The target is a DUF7793 domain-containing protein from Nannocystis, possibly a single domain of it. Its site is a largely hydrophobic surface of helices and strands, and the binder is a nanobody.

Target sequence: MPFFYEEATTPQNRPLLRILARDEVTLADAEGLGARIEVGAPNHRWRILSIVEKGTEYSAGARKYFPSLQPKYGAIAVVVTSPIVRAAINMMMRLTGQAPNLRLFTTEAEGLAWLDELEI

Starting nanobody: EVQLVESGGGLVQPGGSLTLSCAASGFSISTAYMAWYRQAPGKKRELVAGISRAGRTGYMDSVKGRFTISRDNAKNSVYLQMNSLRAEDTAVYYCAAYRYSGPFLVSYWGQGTLVTVSS

In silico complex, binder last:
Amino acid sequence: MPFFYEEATTPQNRPLLRILARDEVTLADAEGLGARIEVGAPNHRWRILSIVEKGTEYSAGARKYFPSLQPKYGAIAVVVTSPIVRAAINMMMRLTGQAPNLRLFTTEAEGLAWLDELEI
Amino acid sequence: EVQLVESGGGLVQPGGSLTLSCAASGFSISTAYMAWYRQAPGKKRELVAGISRAGRTGYMDSVKGRFTISRDNAKNSVYLQMNSLRAEDTAVYYCAAYRYSGPFLVSYWGQGTLVTVSS
């Protein structure tokens, strides 16, 4: 399975969905995430800590589907662990203002801390 | 289908200049953070320069003041102007795009264009 889900809490006891992506993410996998966070679903509007393993691939169908999910999550900390991408992420964080509910991080700990402090 | 195609590489003398181009298709670069990387023989691929969706630029210290990244969203293209080239700039140069794909950041890469700086 390309998605590993963990329901957890932040240090201030706020609901958190941790997602690890690996291998190949298909349209069906993306729809499975959608079903988990849809209106009326258990994780609707939750904080999300998303981690992508090096080498993870996304089908064209999955990539087309994912934008529809934006209104369904409360906030996302996107953790990019690939060393080759990390330098670009560090530069992006210096160069841009990020969306109030979406931010890039190079470590899981920093992403979790941000989600813990964010009011949504 | 997403594609990034680099061009403009070649052989140049130290102190010379080159302009690299990266033409994107299958998405609008206006939605992406764009970057140039390079990989010298026997070395790991390293970041050279980046440009945000809003056009803010950043450079690694080794190229700051000599290289300029720019974007032309109307032509769906990104450029790297390289001046005062040195032998250590010899590398394959890659264009990269970073876009959000749901809760994930997805990278796309070009095939690379070779720049050789030699006396």
């Amino acid at each position: 399975m390309p998605f590993f889900y963990e329901e957890a809490t932040t240090p201030q006891n706020r609901p958190l969905l941790r997602i690890l992506a690996r291998d190949e993410v298909t349209l069906a996998d993306a729809e499975g995430l959608g079903a988990r966070i849809e209106v009326g679903a258990p994780n609707h509007r939750w904080r999300i800590l998303s981690i992508v393993e090096k080498g993870t691939e996304y089908s064209a169908g999955a990539r087309k589907y994912f934008p529809s999910l934006q209104p369904k999550y409360g906030a996302i900390a996107v953790v990019v662990t690939s060393p080759i991408v990390r330098a670009a992420i560090n530069m992006m964080m210096r160069l841009t203002g990020q969306a109030p509910n979406l931010r890039l991080f190079t470590t899981e700990a920093e992403g979790l801390a941000w989600l813990d402090e964010l009011e949504i | 289908e997403v594609q990034l195609v680099e061009s403009g590489g070649g052989l140049v003398q130290p102190g010379g200049s080159l302009t690299l181009s990266c033409a994107a298709s299958g998405f609008s670069i206006s939605t992406a953070y764009m970057a140039w990387y390079r990989q010298a023989p026997g070395k790991k691929r390293e970041l050279v320069a980046g440009i945000s969706r809003a056009g803010r630029t950043g450079y690694m210290d080794s190229v700051k003041g000599r290289f300029t990244i720019s974007r032309d969203n109307a032509k769906n293209s990104v450029y790297l102007q390289m001046n005062s080239l040195r032998a250590e700039d010899t590398a394959v140069y890659y264009c990269a795009a970073y876009r959000y794909s749901g809760p994930f950041l997805v990278s796309y890469w070009g095939q690379g264009t070779l720049v050789t700086v030699s006396s």

None of these binders has been made or assayed, so all structures and binding effects are predictions. Numbering is sequential along each chain and follows no antibody scheme. Each round makes swaps in the working design, the best nanobody so far.

Problem 1. What happens with Gly50 to Ile in CDR2 and Pro103 to His in CDR3?

Solution. The variant is predicted to bind far worse, so the start remains the working design. Pro103 lies against target Leu33, Phe66 and Ile76, with a backbone hydrogen bond to target Ser50, while Gly50 grazes target Met91 and Leu95. The variant cannot be placed reliably. Either larger side chain may crowd the interface.

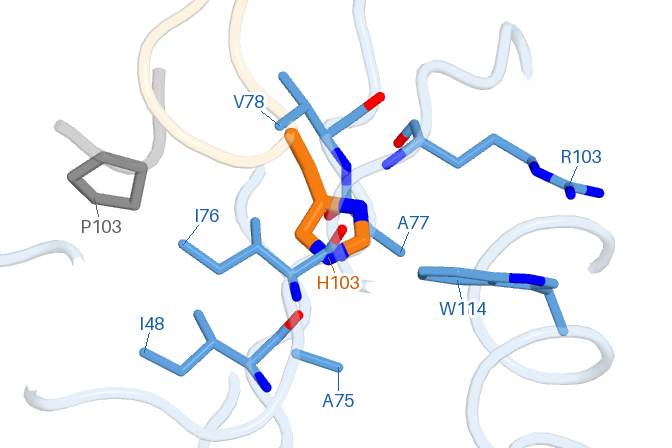
Pro103 to His, overlaid on the earlier pose, with the old side chain gray, the new one orange and target residues including Ile48, Ile76 and Val78 blue. These views use one predicted model apiece and draw its polar contacts as dashes; the text goes by what most predictions agree on, which may be fewer bonds.

Problem 2. How do Ser101 to Tyr and Phe104 to Val, both in CDR3, fare?

Solution. Predicted binding is about the same, and neither is kept. Phe104 reaches target Phe3, Ile19, Ala21, Ser50, Val52, Tyr58 and Phe66, of which valine retains only Tyr58 and Phe66. Tyr101 adds target Pro67, while binder Tyr108 loses target Arg63. Gains and losses may cancel, or each may matter little.

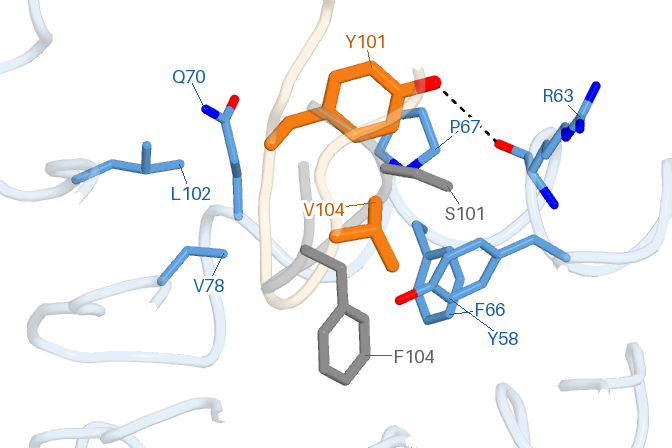
Phe104 to Val and Ser101 to Tyr, with target Tyr58, Phe66 and Pro67.

Problem 3. What comes of Tyr33 to Phe in CDR1 with Tyr100 to Ile in CDR3?

Solution. The modelled interface improves, and both swaps enter the working design. Tyr33 rests on target Met92 alone, whereas Phe33 also meets Met91 and Leu95. Ile100 keeps tyrosine's contacts with target Leu102 and Leu104. Shedding a hydroxyl plausibly suits the greasy helix facing binder position 33, though this round cannot apportion credit.

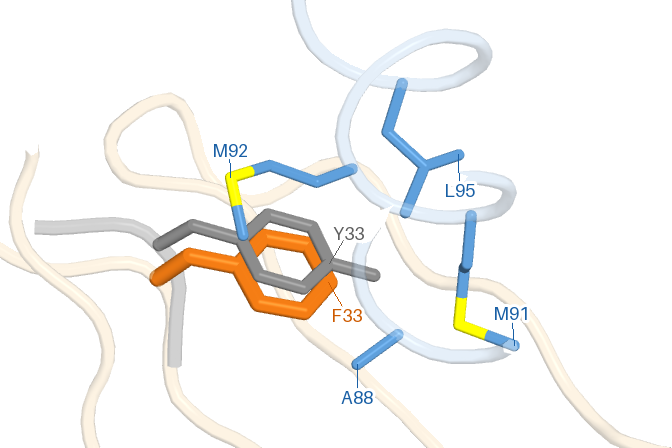
Tyr33 to Phe beside target Met91, Met92 and Leu95.

Problem 4. What does Gly58 to Arg do in CDR2?

Solution. The predicted effect is negative, so glycine stays. Arginine reaches target Met91, Arg94 and Leu95, but brings its positive charge close to that of Arg94. Binder Leu47 also loses target Ala88. Repulsion or added bulk probably outweighs the new contacts.

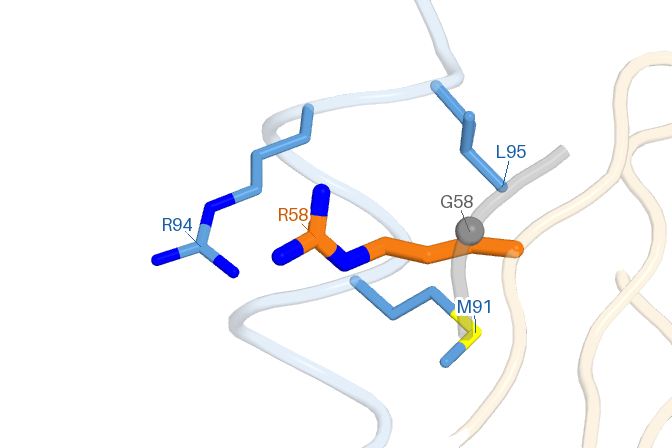
Gly58 to Arg near target Met91, Arg94 and Leu95.

Problem 5. How does CDR3 respond to Phe104 to Val with Ser107 to Tyr?

Solution. The modelled interface holds level, and the working design stands. Valine gives up target Phe3, Ala21 and Val52, and binder Pro103 loses target Ile76. Tyr107 meets target Val85, where serine has no steady partner, but the pair brings no net gain.

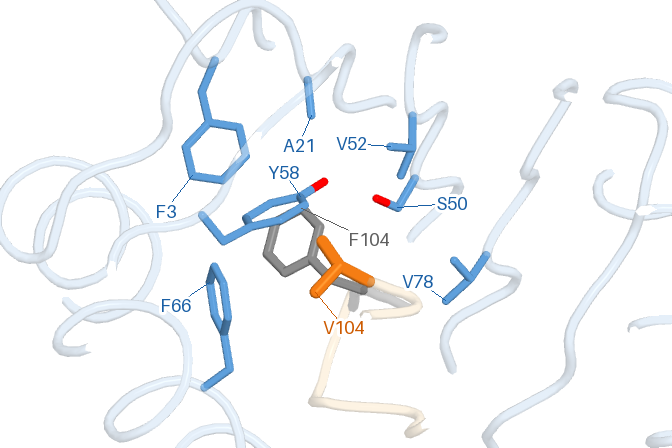
Phe104 to Val among target Phe3, Ala21, Val52, Tyr58 and Phe66.

Problem 6. What is the effect of Tyr59 to Arg in CDR2?

Solution. The predicted effect is neutral, and the swap is dropped. Either side chain only brushes target Met91, which suggests a peripheral position.

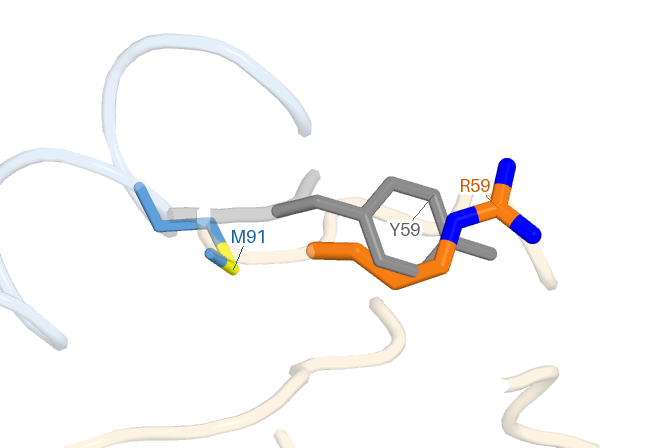
Tyr59 to Arg beside target Met91.

Problem 7. What about Tyr108 to Arg in CDR3?

Solution. Predicted binding hardly moves, so tyrosine stays. In the working design it only skims target Arg63, and arginine puts a like charge nearby. The contacts do not explain why this costs so little, though flexible side chains may be able to avoid each other.

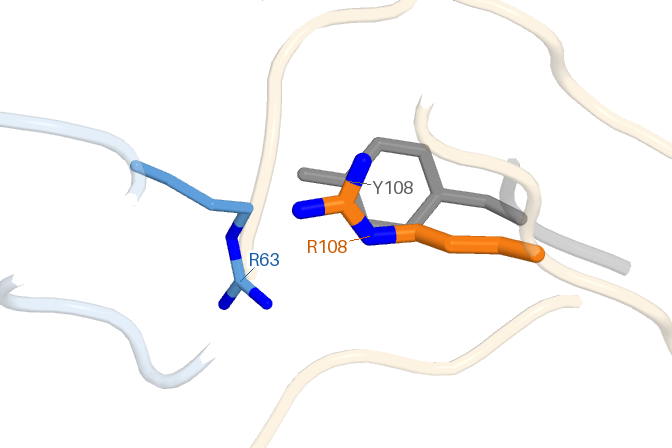
Tyr108 to Arg beside target Arg63.

Problem 8. How do Ser101 to Asp and Phe104 to Asn in CDR3 compare with the working design?

Solution. The modelled interface deteriorates, and both are discarded. Ser101 hydrogen-bonds to the backbone of target Arg63, whereas aspartate makes only glancing contact. Asn104 retains target Tyr58 and Phe66, as valine does. The lost hydrogen bond or the cost of putting polar groups in oily surroundings may be responsible.

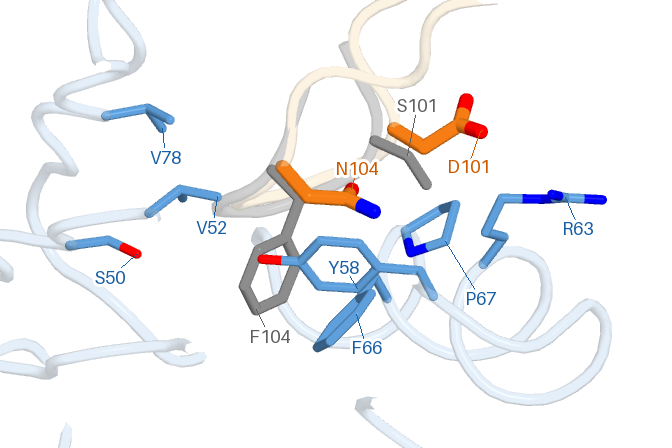
Phe104 to Asn and Ser101 to Asp, with target Tyr58, Arg63 and Phe66.

Problem 9. What follows from Gly58 to Val in CDR2 and Gly102 to Leu in CDR3?

Solution. The predicted effect is strongly negative, and both glycines stay. Gly102 lightly touches target Phe66, Ile76 and Leu102, as Gly58 does target Met91 and Leu95. No dependable complex emerges for the variant. One or both positions may need glycine's small size or backbone freedom.

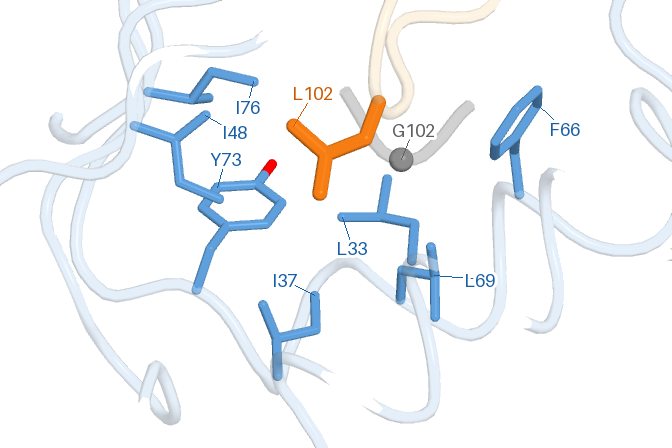
Gly102 to Leu among target Leu33, Phe66, Tyr73 and Ile76.

Problem 10. What do Gly50 to Tyr and Ser52 to Val do in CDR2?

Solution. This nanobody is predicted to bind far worse and is set aside. It shifts on the target: both positions leave the neighborhood of target Leu95, with Tyr50 landing on target Ile84. Binder Phe33 trades target Met91, Met92 and Leu95 for Val85, Ala88 and Ile89. The added bulk probably prevents the original fit.

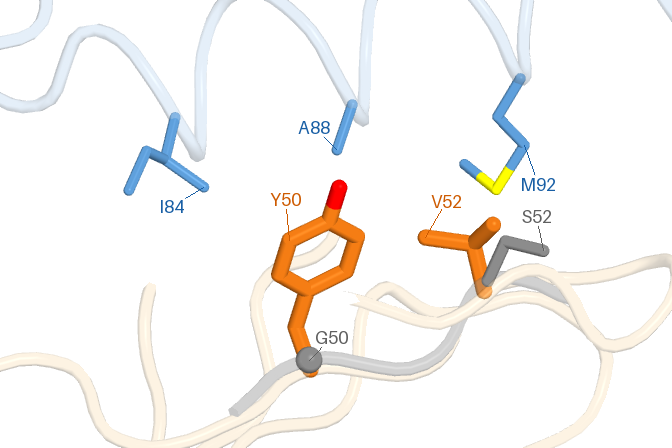
Gly50 to Tyr and Ser52 to Val near target Ile84, Ala88 and Met92, with the old binder overlaid on the new pose.

Problem 11. How does Phe33 to Glu in CDR1 fare with Gly58 to Trp in CDR2?

Solution. The modelled interface deteriorates sharply, and neither swap survives. Both original residues face target Met91 and Leu95, and the variant has no trustworthy placement. A charge against that hydrophobic helix, or a large ring in place of glycine, could account for it.

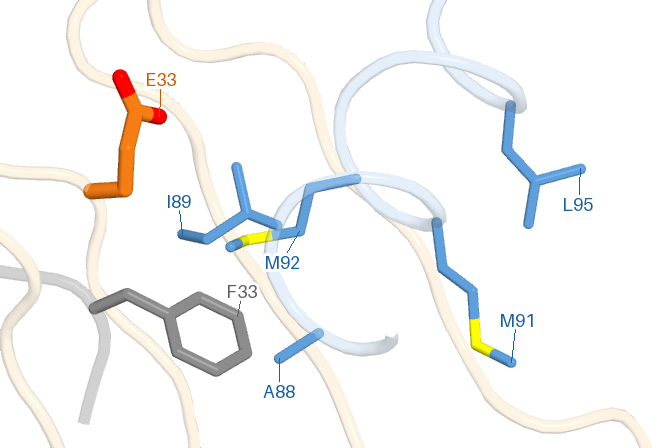
Phe33 to Glu beside target Met91, Met92 and Leu95.

Problem 12. What results from Phe33 to Ile in CDR1 and Phe104 to Trp in CDR3?

Solution. Predicted binding is much worse, so both phenylalanines remain. The variant gives no reliable contacts to compare. Branched isoleucine may fit poorly against target Met91, Met92 and Leu95, or tryptophan may overfill the pocket around target Phe3, Val52 and Phe66.

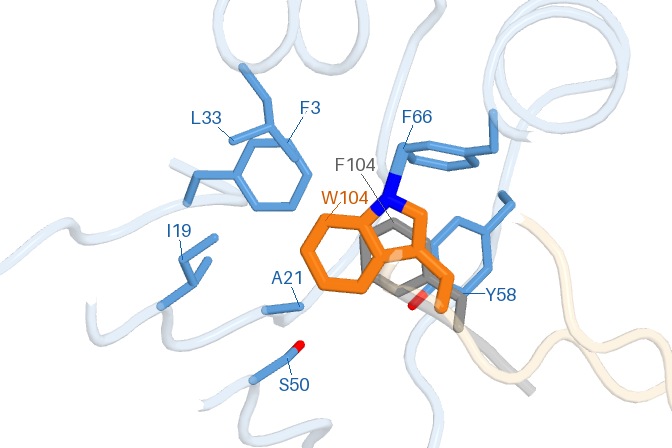
Phe104 to Trp among target Phe3, Ile19, Tyr58 and Phe66.

Problem 13. What happens with Arg99 to Gln and Ser101 to Leu in CDR3?

Solution. The variant is predicted to bind better and becomes the working design. Leu101 exchanges serine's hydrogen bond for packing against target Arg63 and Phe66, and binder Phe104 gains target Ser50. Binder position 99 has no lasting contact before or after. Leucine's nonpolar surface is the likelier cause, but neither swap is tried alone.

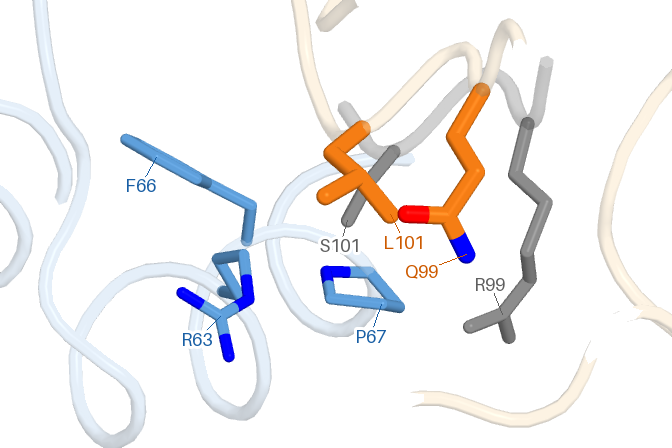
Ser101 to Leu and Arg99 to Gln, with target Arg63, Phe66 and Pro67.

Problem 14. What does Tyr108 to Asp do in CDR3?

Solution. The predicted effect is positive, and the swap is carried forward. By this round Tyr108 leans on target Arg63 and hydrogen-bonds to it. Aspartate forms a salt bridge instead. Since arginine here makes little difference in round 7, the benefit seems to come from complementary charge.

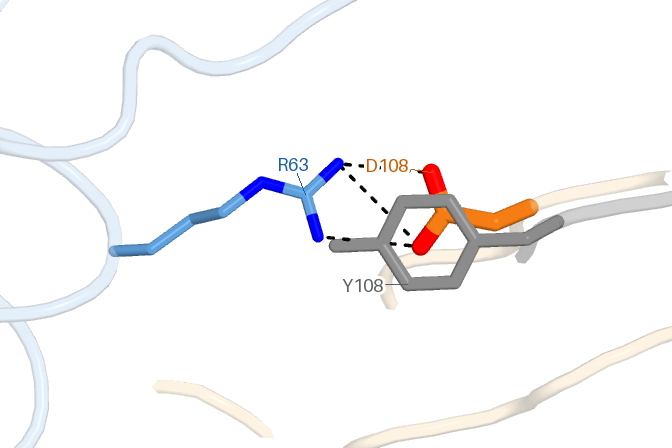
Tyr108 to Asp beside target Arg63.

Problem 15. How do Phe33 to Ser in CDR1 and Leu105 to Asp in CDR3 fare?

Solution. The modelled interface deteriorates greatly, and both are rejected. Ser33 keeps target Met92 but loses Met91 and Leu95. Leu105 sits against target Val80 and Ile89, whereas aspartate meets target Val78. Lost hydrophobic cover and a charge beside nonpolar residues may both contribute.

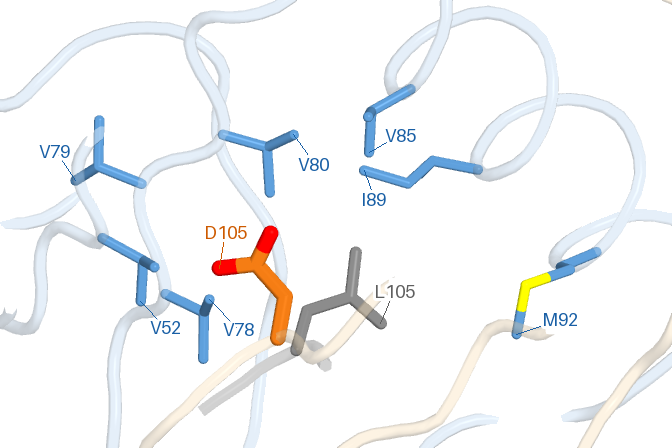
Leu105 to Asp among target Val78, Val80 and Ile89.

Problem 16. What does Phe104 to Val in CDR3 do on its own?

Solution. Predicted binding is essentially unchanged, and phenylalanine stays. Valine holds target Val52, Tyr58 and Phe66 but loses Phe3, Ile19, Ala21, Leu33 and Ser50. Binder Pro103 takes over from Leu101 against target Phe66. As in rounds 2 and 5, a smaller hydrophobic side chain appears sufficient despite its shorter reach.

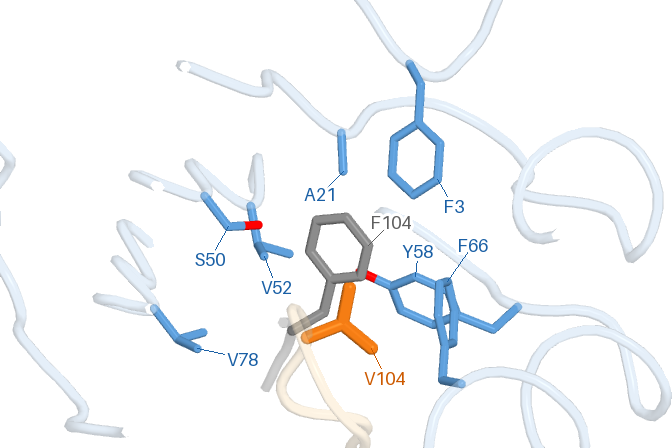
Phe104 to Val with target Phe3, Val52, Tyr58 and Phe66.

Problem 17. What is the effect of Pro103 to Arg in CDR3?

Solution. The variant is predicted to bind far worse, so proline is retained. Arginine abandons target Leu33 and the hydrogen bond to target Ser50. It reaches target Gln70, Tyr73, Asn101 and Leu102, with new hydrogen bonds to target Tyr73 and Pro100. Meanwhile binder Tyr98, Ile100 and Phe104 lose target Met92, Leu104 and Ile19, respectively. Compact, rigid proline probably seats the whole loop.

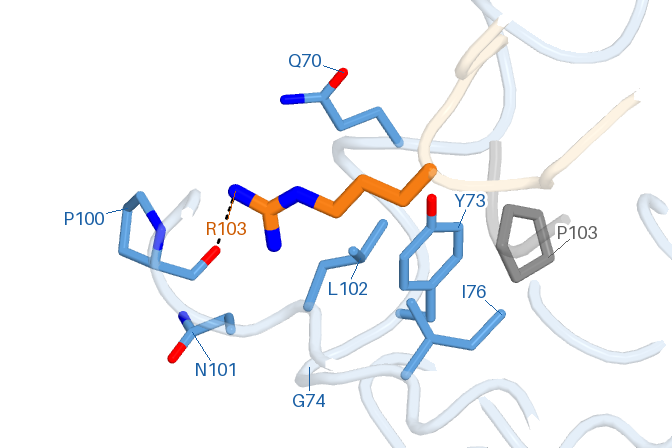
Pro103 to Arg near target Gln70, Tyr73 and Ile76, with the old binder overlaid on the new pose.

Problem 18. What comes of Gly50 to Asn and Gly58 to Gln in CDR2?

Solution. The predicted effect is negative, and neither is adopted. Where the glycines only graze the helix, Asn50 hydrogen-bonds to the backbone of target Ala88 and Gln58 rests on target Met91. However, binder Leu47 loses target Met91, and binder Leu105 loses target Ile89. The new contacts seem to displace more useful packing.

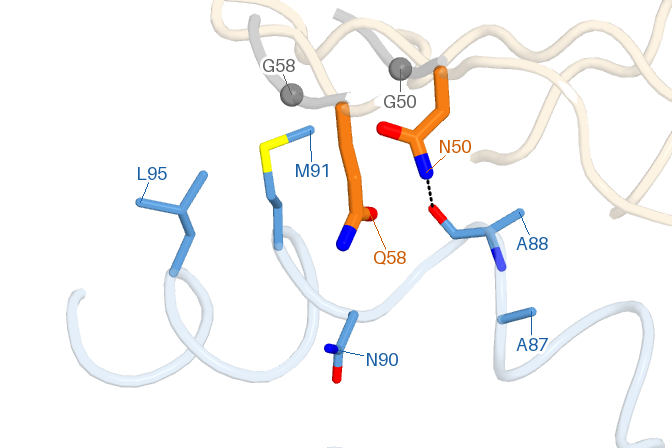
Gly50 to Asn and Gly58 to Gln, with target Ala88, Met91 and Leu95.

The best design overall is that of round 14, which is predicted to bind far better than the start and has a confidently modelled interface. It carries Tyr33 to Phe, Arg99 to Gln, Tyr100 to Ile, Ser101 to Leu and Tyr108 to Asp.

Final nanobody: EVQLVESGGGLVQPGGSLTLSCAASGFSISTAFMAWYRQAPGKKRELVAGISRAGRTGYMDSVKGRFTISRDNAKNSVYLQMNSLRAEDTAVYYCAAYQILGPFLVSDWGQGTLVTVSS

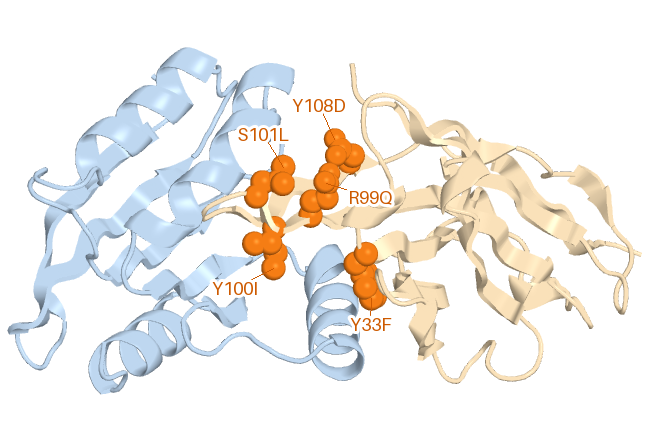
The whole final complex, with the target pale blue, the binder pale orange and side chains that differ from the start as orange spheres.

The predictions favor a binder that covers two hydrophobic areas. Along the target's helical stretch from Ile84 to Leu95, they favor binder Phe33 alongside Arg56, Tyr98 and framework Tyr37, Arg45, Leu47 and Trp109. Across the target's strands and Phe66, they favor a nonpolar CDR3 with Ile100, Leu101, Pro103, Leu105 and either phenylalanine or valine at 104. An acidic side chain at binder position 108 complements target Arg63.

They disfavor arginine at binder positions 58 and 103. On the less direct evidence of paired swaps, they also favor keeping glycine at binder positions 50, 58 and 102, and avoiding charged or small polar side chains at 33, 104 and 105.